Biochemist: How does a nanobody grip a mostly helical surface that mixes greasy side chains with charges of both signs? The target is a methyltransferase domain protein from Roseburia.

Target: MRDIQKYTSDYDCMDDPANRFETEYQVVYRRKKVLEELKRYQHDTILEVGCGLDSYVNYITEFKKAVVVEPSPKFAEKAKNELDKDGRVTVICSTLEKAVKMLEHQTFDFIIVSGLLNEIEEPVDFLKSIKRLCKNCHTVIHVNVANADSVHRLWAVEMGLIKNPCEASERNKKFQQTILESAEEGAIEILDMGSYFLKPFSHKQMMQCIEQGILTETLIDGLDKMVKYFPEYGSEIYINYRMK

Starting nanobody: QVQLQESGGGLVQAGGSLRLSCAASGGTRSLKTTGWFRQAPGKEREFVAASIGIYGLEYYADSVRGRFTISRDNAKNTVYLEMNSLKPEDTAVYYCAAAKKPAGERQFKKDVDFWGQGTQVTVSS

Backbone model:
């Protein structure tokens, strides 16, 4: 995990239009996709790895047990305050890597890794921690990351506004390739993959257009639906996989 | 600017049914969470049901689960509460409630952005 203090503080700047778009729109459509994919698989037992300001468990009604692992004390406390009266839910203030010893004797049907890989310094070690929690190869892991090939980034390259994707986008491409290679080697099975939420402009530009009334809620919902015609170019990608 | 208008309340005998409606107007952005609370005389306002349309998600208080159904007509900007197998304990003023953001049950109980005026439901024994 990158600097926990920086990770925590990045959510405090609400004057930034990009942060407003992230919290008001990107997170909403990311959650929509996570909930859609969760419904496709058995999820009596759920592990959420990193919950930020708003745990997915607040939006899941049909489960028997859920564990939320969140390294930020501020975010973990918020999740505890929201979820502590539900006896089915445990919130652990820890990195996943440190929590594995407490969790490795439990089974999980569904593991959520959402919006987190940009914050991980050592993705391979993180994925090894996930593997240790997949005892019987029936666990489905849902992971999502920013898409380096999102239409807004490709458009900016073609317009000459940027030369290359940012470092995080390059890391996300490498992560995707690592998963594909693991599947080719027979170590994992990819159950489904795709992208979601078509975003033609940067976070800042989207939020400016929304606040000026240029992009309506109907148009934004339409952009999410249009991803089916442009399946490689959504703002974020997801992969559902399991261990072999 | 957002206004919520309830209708459909009234008097019904135990075991009967009513359908409440809540029409929303006056906003430039969609309401992400809509739902119902109720308040019986001398009691605190309590959560009844809510819907988050973008997630296809509906939740109910334990006391009404299986008897009440929340639904939505997006074309009319209207949310419904279909109440079946009514009991005298369901007698209350029912309030439409809404939030600008998606909200799970625990969050919605704390953070309602807009309230309706309420409609009386009376269930006689």

Structural biologist: It has to cover nonpolar surface without stranding charged groups away from water. Structures and binding outcomes here are computed from models, not measured. Numbering is sequential along each chain, without an antibody scheme.

Biochemist: Take the binder's leucine 57, alanine 103 and glycine 104, each to tyrosine.

Structural biologist: Leu57 in CDR2 rests on target Tyr59, which both CDR3 residues graze. Predicted affinity decreases sharply, and no reliable pose emerges. Three added rings may crowd the site.

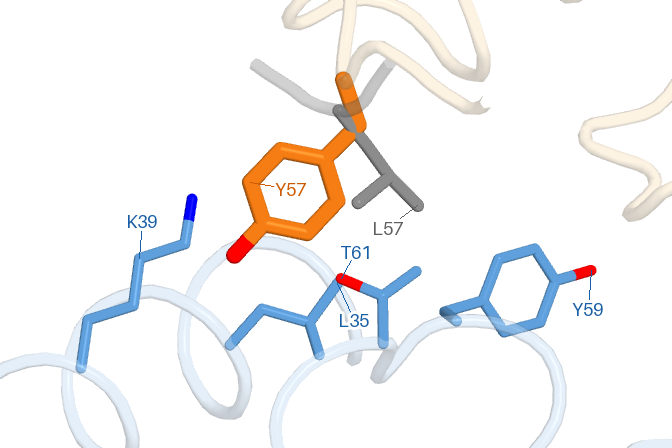
Leucine 57 to tyrosine, overlaid on the earlier pose near target Leu35 and Tyr59, with the old side chain gray, the new orange and target residues blue. These views use one predicted model apiece and draw its polar contacts as dashes; only those that persist from model to model count as bonds in the text.

Biochemist: What about glutamine 107 to arginine?

Structural biologist: This CDR3 glutamine hydrogen-bonds to target Asp54 and Tyr59 and lies against Asn58. The change is predicted to improve binding and is kept. Arginine forms salt bridges with target Asp54 and Glu82 and bonds to the Leu53 backbone. Pairing with those acids probably outweighs repulsion from the target's nearby Lys78.

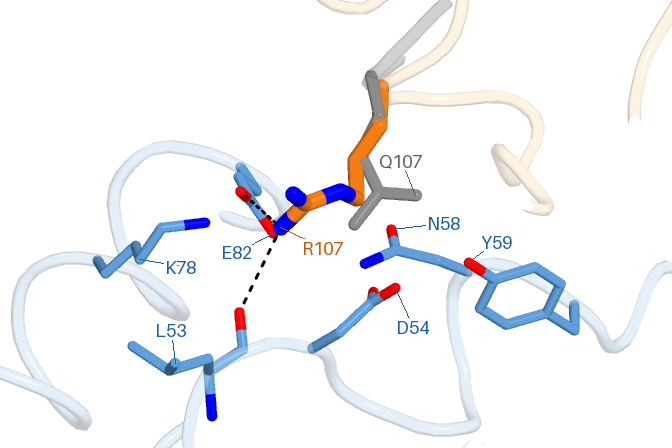
Glutamine 107 to arginine, with target Asp54, Lys78 and Glu82.

Biochemist: Arginine 29 to glycine, serine 30 to phenylalanine and tyrosine 55 to lysine?

Structural biologist: The CDR1 pair only brushes target Glu217. Tyr55 in CDR2 nestles among target Val28, Arg31, Lys32, Leu35 and Tyr59, hydrogen-bonding to Arg31 and the Val28 backbone. The predicted effect is strongly negative, with no dependable placement. Lysine among positive neighbors is my suspect, though it isn't tested alone.

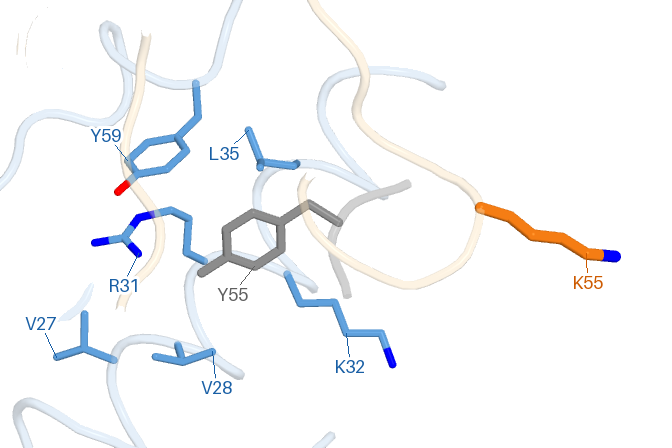
Tyrosine 55 to lysine, overlaid on the earlier pose near target Arg31, Lys32 and Leu35.

Biochemist: And leucine 31 to isoleucine, leucine 57 to threonine and glycine 104 to proline?

Structural biologist: Leu31 has no steady partner, Leu57 leans on target Tyr59, and the Gly104 backbone bonds to that tyrosine. This variant comes out ahead in the prediction, and all three changes stay. Thr57 hydrogen-bonds to the target's Tyr59 backbone, Pro104 sits against target Asn58 and Tyr59, and Ile31 still lacks a partner. The binder's own Tyr59 gains contact with target Asn58 and Thr61, while Pro102 and Arg106 lose some contacts. Proline may stiffen CDR3, but the credit belongs to the set.

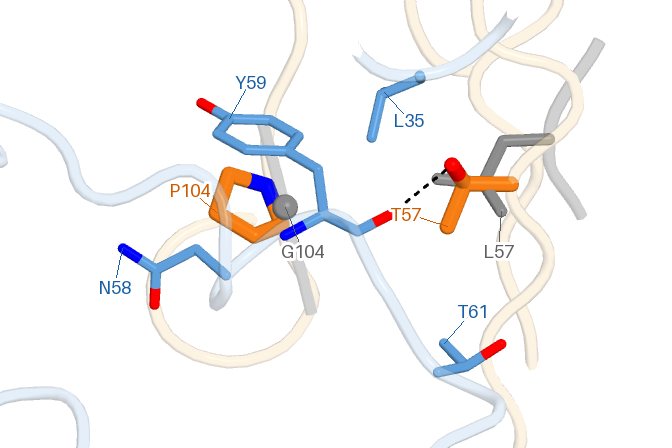
Leucine 57 to threonine and glycine 104 to proline, with target Asn58 and Tyr59.

Biochemist: Suppose the binder takes tyrosine 59 to serine, proline 102 to isoleucine and proline 104 to leucine.

Structural biologist: The tyrosine bonds to the target's Asn58 backbone and touches Thr61. Pro102 covers target Val28, and Pro104 covers Asn58 and Tyr59. Predicted affinity is much lower, and the pose is unresolved. Removing both prolines could loosen CDR3.

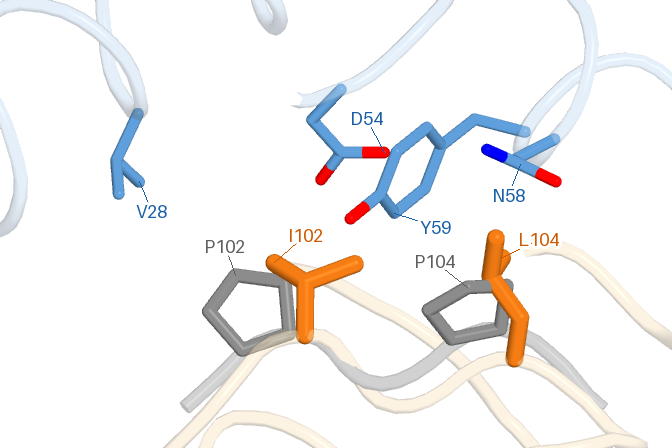
Proline 102 to isoleucine and proline 104 to leucine, overlaid on the earlier pose near target Val28 and Tyr59.

Biochemist: Arginine 29 to lysine, with isoleucine 54 and proline 102 both to arginine?

Structural biologist: Arg29 now bonds to target Thr218, Ile54 in CDR2 lies against target Tyr29 and Lys32, and Pro102 meets Val28. The variant falls far behind in the prediction, without a trustworthy pose. Positive charge near target Arg31 and Lys32 may be unwelcome.

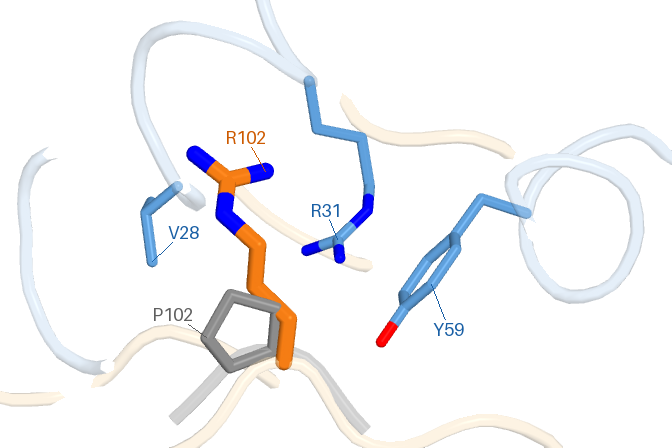
Proline 102 to arginine, overlaid on the earlier pose near target Val28 and Arg31.

Biochemist: How about isoleucine 54 to tyrosine, proline 104 to tryptophan and arginine 107 to lysine?

Structural biologist: The first two make the packing contacts just described, and Arg107 bridges target Asp54 and Glu82. Together the changes are predicted to impair binding severely, leaving placement uncertain. The rings may not fit, and lysine may span the acids less well.

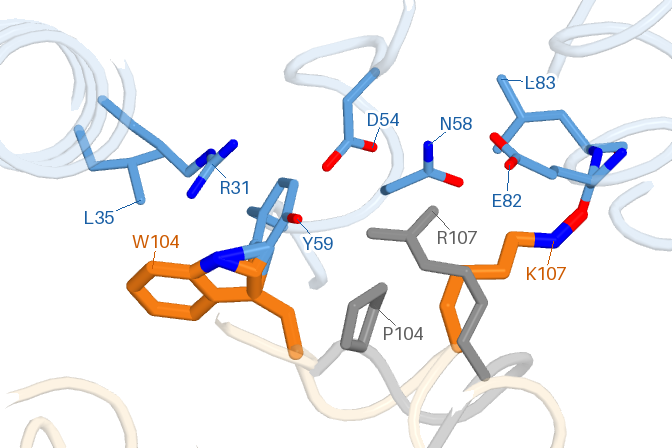
Proline 104 to tryptophan and arginine 107 to lysine, with target Asp54, Tyr59 and Glu82.

Biochemist: And arginine 107 back to glutamine, alone?

Structural biologist: Besides those salt bridges, Arg107 hydrogen-bonds to target Tyr59. Predicted affinity drops steeply, and no convincing pose remains. Glutamine had a pose in the starting design, so the altered loops may now depend more on the charge pairing.

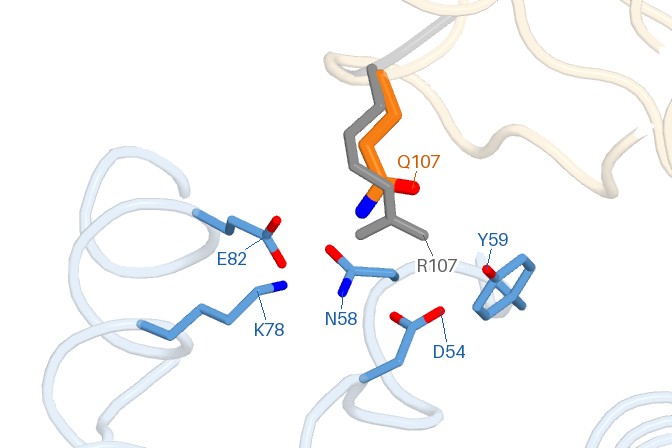
Arginine 107 to glutamine, overlaid on the earlier pose near target Asp54 and Glu82.

Biochemist: Its neighbor, arginine 106 to valine?

Structural biologist: Arg106 lies along target Glu82 and bonds to its backbone. The predicted effect is heavily negative, with no settled pose. Losing that bond might matter in this background.

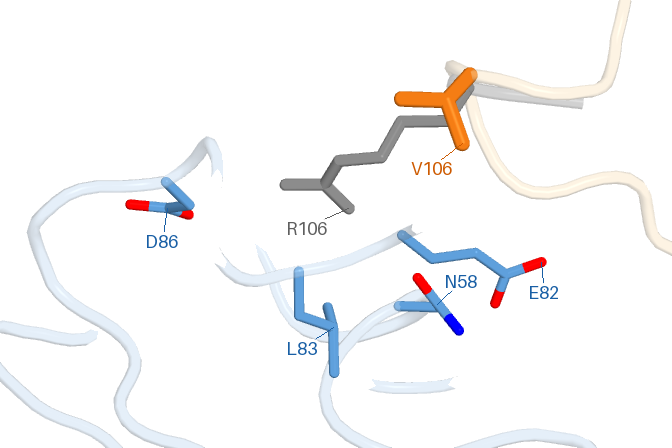
Arginine 106 to valine, overlaid on the earlier pose near target Glu82 and Asp86.

Biochemist: What of glycine 56 to aspartate, arginine 106 to valine and lysine 109 to isoleucine together?

Structural biologist: Gly56 skims target Lys39, Arg106 holds Glu82 as before, and Lys109 has no lasting contact. Predicted affinity increases, making this the best design so far. Val106 rests on target Glu82, Asp56 still only skims Lys39, and Ile109 finds no steady partner. These contacts don't explain the reversal. Reduced positive charge might suit the target's basic helix, but evidently valine's effect depends on its company.

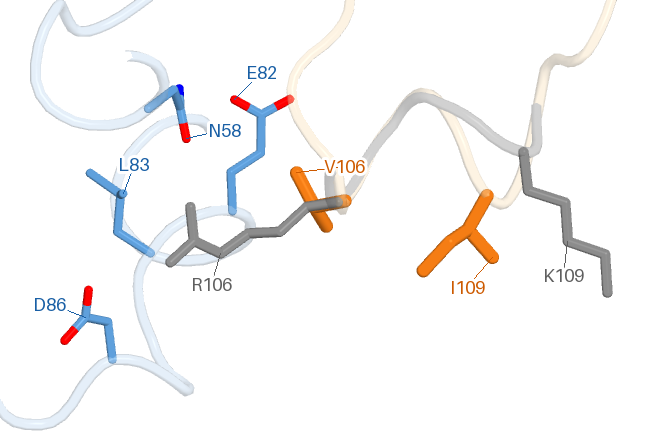
Arginine 106 to valine and lysine 109 to isoleucine, with target Glu82 and Asp86.

Biochemist: From there, isoleucine 54 to valine, proline 102 to glycine and valine 106 to alanine?

Structural biologist: Ile54 touches target Tyr29 and Lys32, Pro102 touches Val28, and Val106 touches Glu82. Predicted affinity is far lower, and the model cannot place the binder reliably. Every side chain shrinks, probably sacrificing packing.

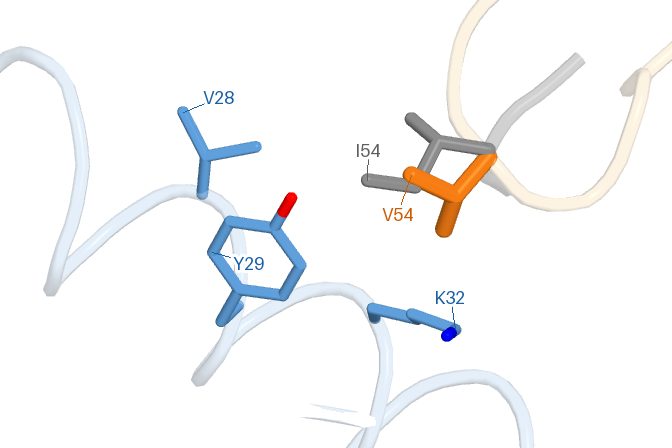
Isoleucine 54 to valine, overlaid on the earlier pose near target Tyr29 and Lys32.

Biochemist: Just proline 104 to glutamine?

Structural biologist: Pro104 sits on target Asn58 and Tyr59. The variant comes out behind in the prediction. Glutamine keeps those contacts and adds a hydrogen bond to target Glu82, but binder Thr57 and Tyr59 lose their bonds to the target backbone. Proline may help position the neighboring CDR2.

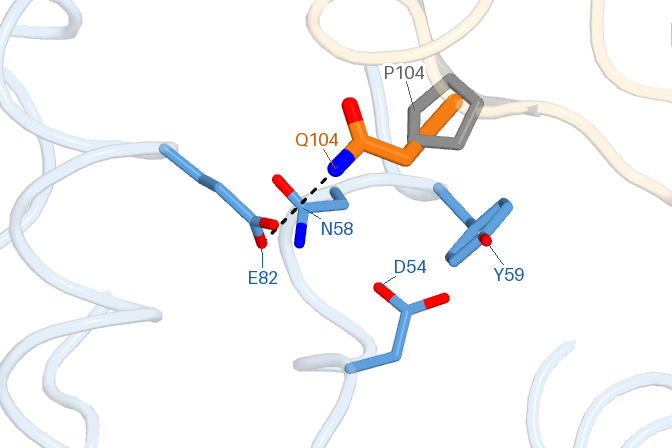
Proline 104 to glutamine, with target Asn58, Tyr59 and Glu82.

Biochemist: Isoleucine 54 to alanine, aspartate 56 to glutamate and tyrosine 59 to tryptophan?

Structural biologist: Ile54 covers target Tyr29 and Lys32, Asp56 grazes Lys39, and the binder's tyrosine meets target Asn58 and Thr61. This is predicted to impair binding greatly, and no clear pose appears. Alanine may leave a gap, while tryptophan lacks the hydroxyl.

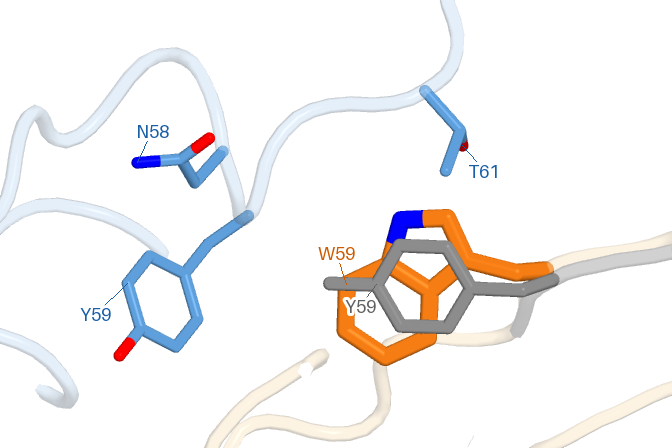
Binder tyrosine 59 to tryptophan, with target Asn58 and Thr61.

Biochemist: Isoleucine 52 to leucine, isoleucine 54 to valine and arginine 107 to threonine?

Structural biologist: Ile52 abuts target Tyr59, Ile54 abuts Tyr29 and Lys32, and Arg107 pairs with the acids. Predicted affinity decreases greatly. Leu52 keeps its contact, but Val54 scarcely reaches target Lys32, Thr107 scarcely reaches Glu82, and Thr57 lets go of target Tyr59. The shorter side chains and lost salt bridges are likely causes.

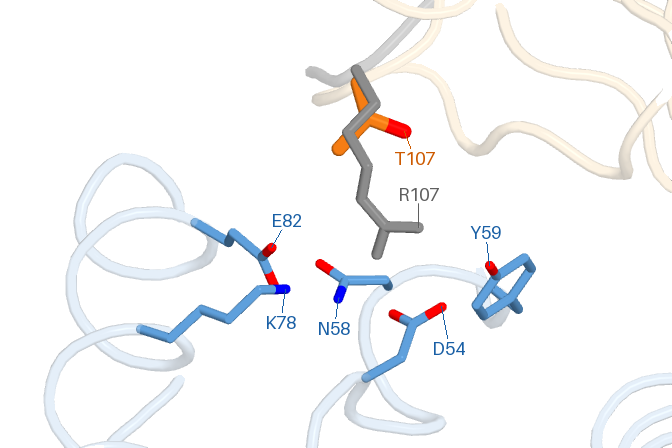
Arginine 107 to threonine, with target Asp54 and Glu82.

Biochemist: Arginine 29 to glutamate, isoleucine 54 to glutamine and tyrosine 59 to histidine?

Structural biologist: Their target partners are Thr218 for the arginine, Tyr29 and Lys32 for the isoleucine, and Asn58 and Thr61 for the tyrosine. The predicted effect is negative. Glu29 still bonds to Thr218, Gln54 shifts to target Val28, and His59 touches target Tyr59 and Thr61 without bonding to Asn58. Thr57 also detaches, suggesting a poorer CDR2 fit.

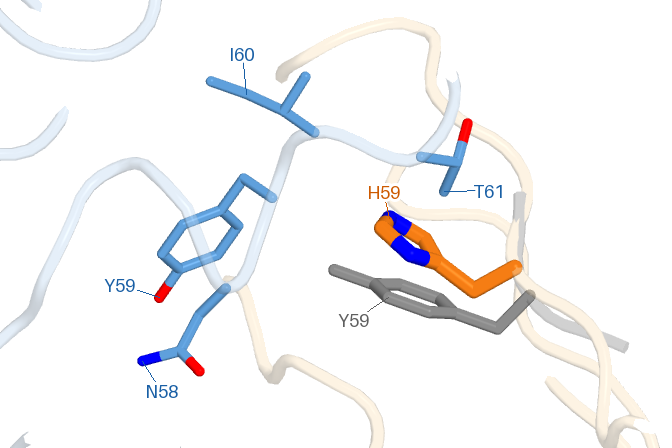
Binder tyrosine 59 to histidine, with target Asn58, Tyr59 and Thr61.

Biochemist: Isoleucine 54 to tryptophan by itself?

Structural biologist: Starting from isoleucine's contact with target Tyr29 and Lys32, predicted affinity falls a long way. Tryptophan keeps both and reaches target Asp221, yet binder Tyr55 loses its packing on Val28. The bulk probably displaces that neighbor.

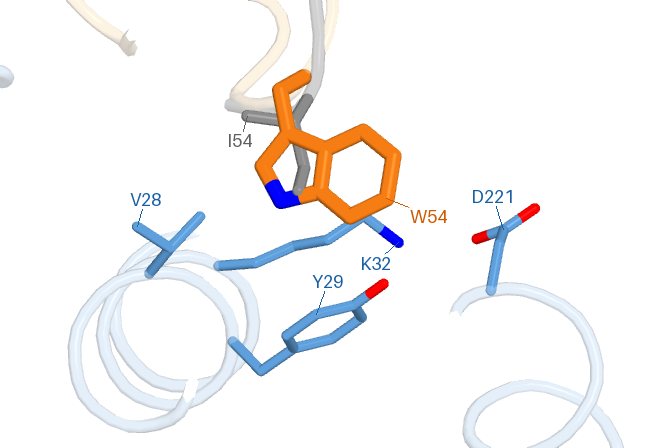
Isoleucine 54 to tryptophan, with target Tyr29, Lys32 and Asp221.

Biochemist: And tyrosine 55 to glutamine?

Structural biologist: Tyr55 fills the space among target Val28, Arg31, Lys32, Leu35 and Tyr59. The variant lands far behind in the prediction, lacking a credible pose. Glutamine can hydrogen-bond but presumably cannot replace the ring's broad packing.

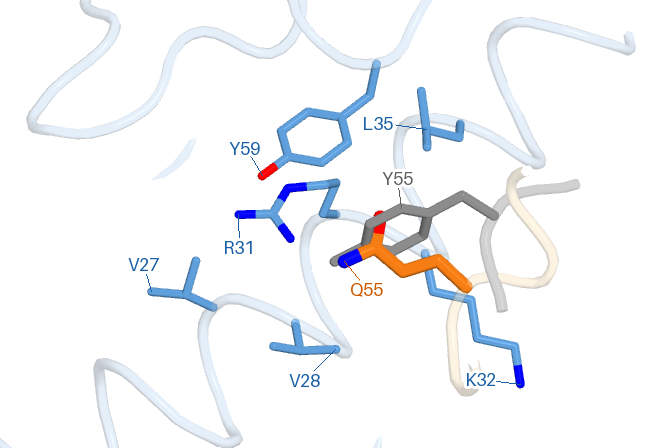
Tyrosine 55 to glutamine, overlaid on the earlier pose near target Val28, Arg31 and Leu35.

Biochemist: Which design leads overall?

Structural biologist: The one carrying Ile31, Asp56, Thr57, Pro104, Val106, Arg107 and Ile109. Its predicted affinity is far higher than the starting design's, and its interface is modeled with confidence.

Final nanobody: QVQLQESGGGLVQAGGSLRLSCAASGGTRSIKTTGWFRQAPGKEREFVAASIGIYDTEYYADSVRGRFTISRDNAKNTVYLEMNSLKPEDTAVYYCAAAKKPAPEVRFIKDVDFWGQGTQVTVSS

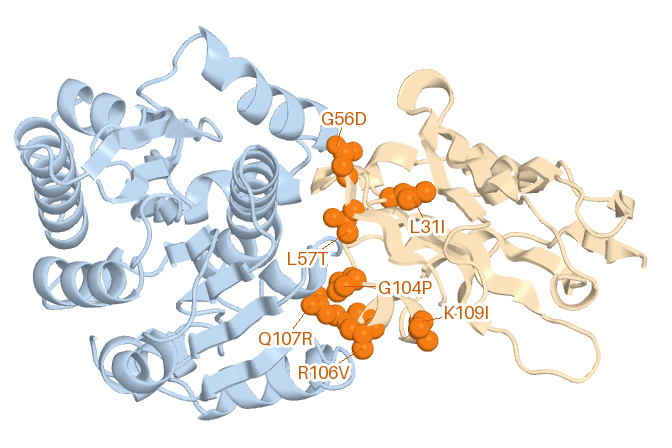
The final complex, with the target pale blue, the binder pale orange and side chains differing from the start as orange spheres.

Biochemist: So what does this target want?

Structural biologist: The predictions favor tyrosine at binder position 55 against the target's Val28 to Leu35 stretch, medium-sized nonpolar isoleucine at 54, and arginine at 107 between target Asp54 and Glu82. Around target Asn58 and Tyr59, they favor compact proline at 104, alongside binder Thr57 and Tyr59 bonding to the target backbone. Binder Ile52 and Pro102 add packing and Lys32 pairs with target Glu217, though none is tested alone. They disfavor a bulky ring at 54, glutamine at 55, 104 or 107, and valine at 106 without its companion changes. Extra contacts count for little in these predictions when existing ones are lost.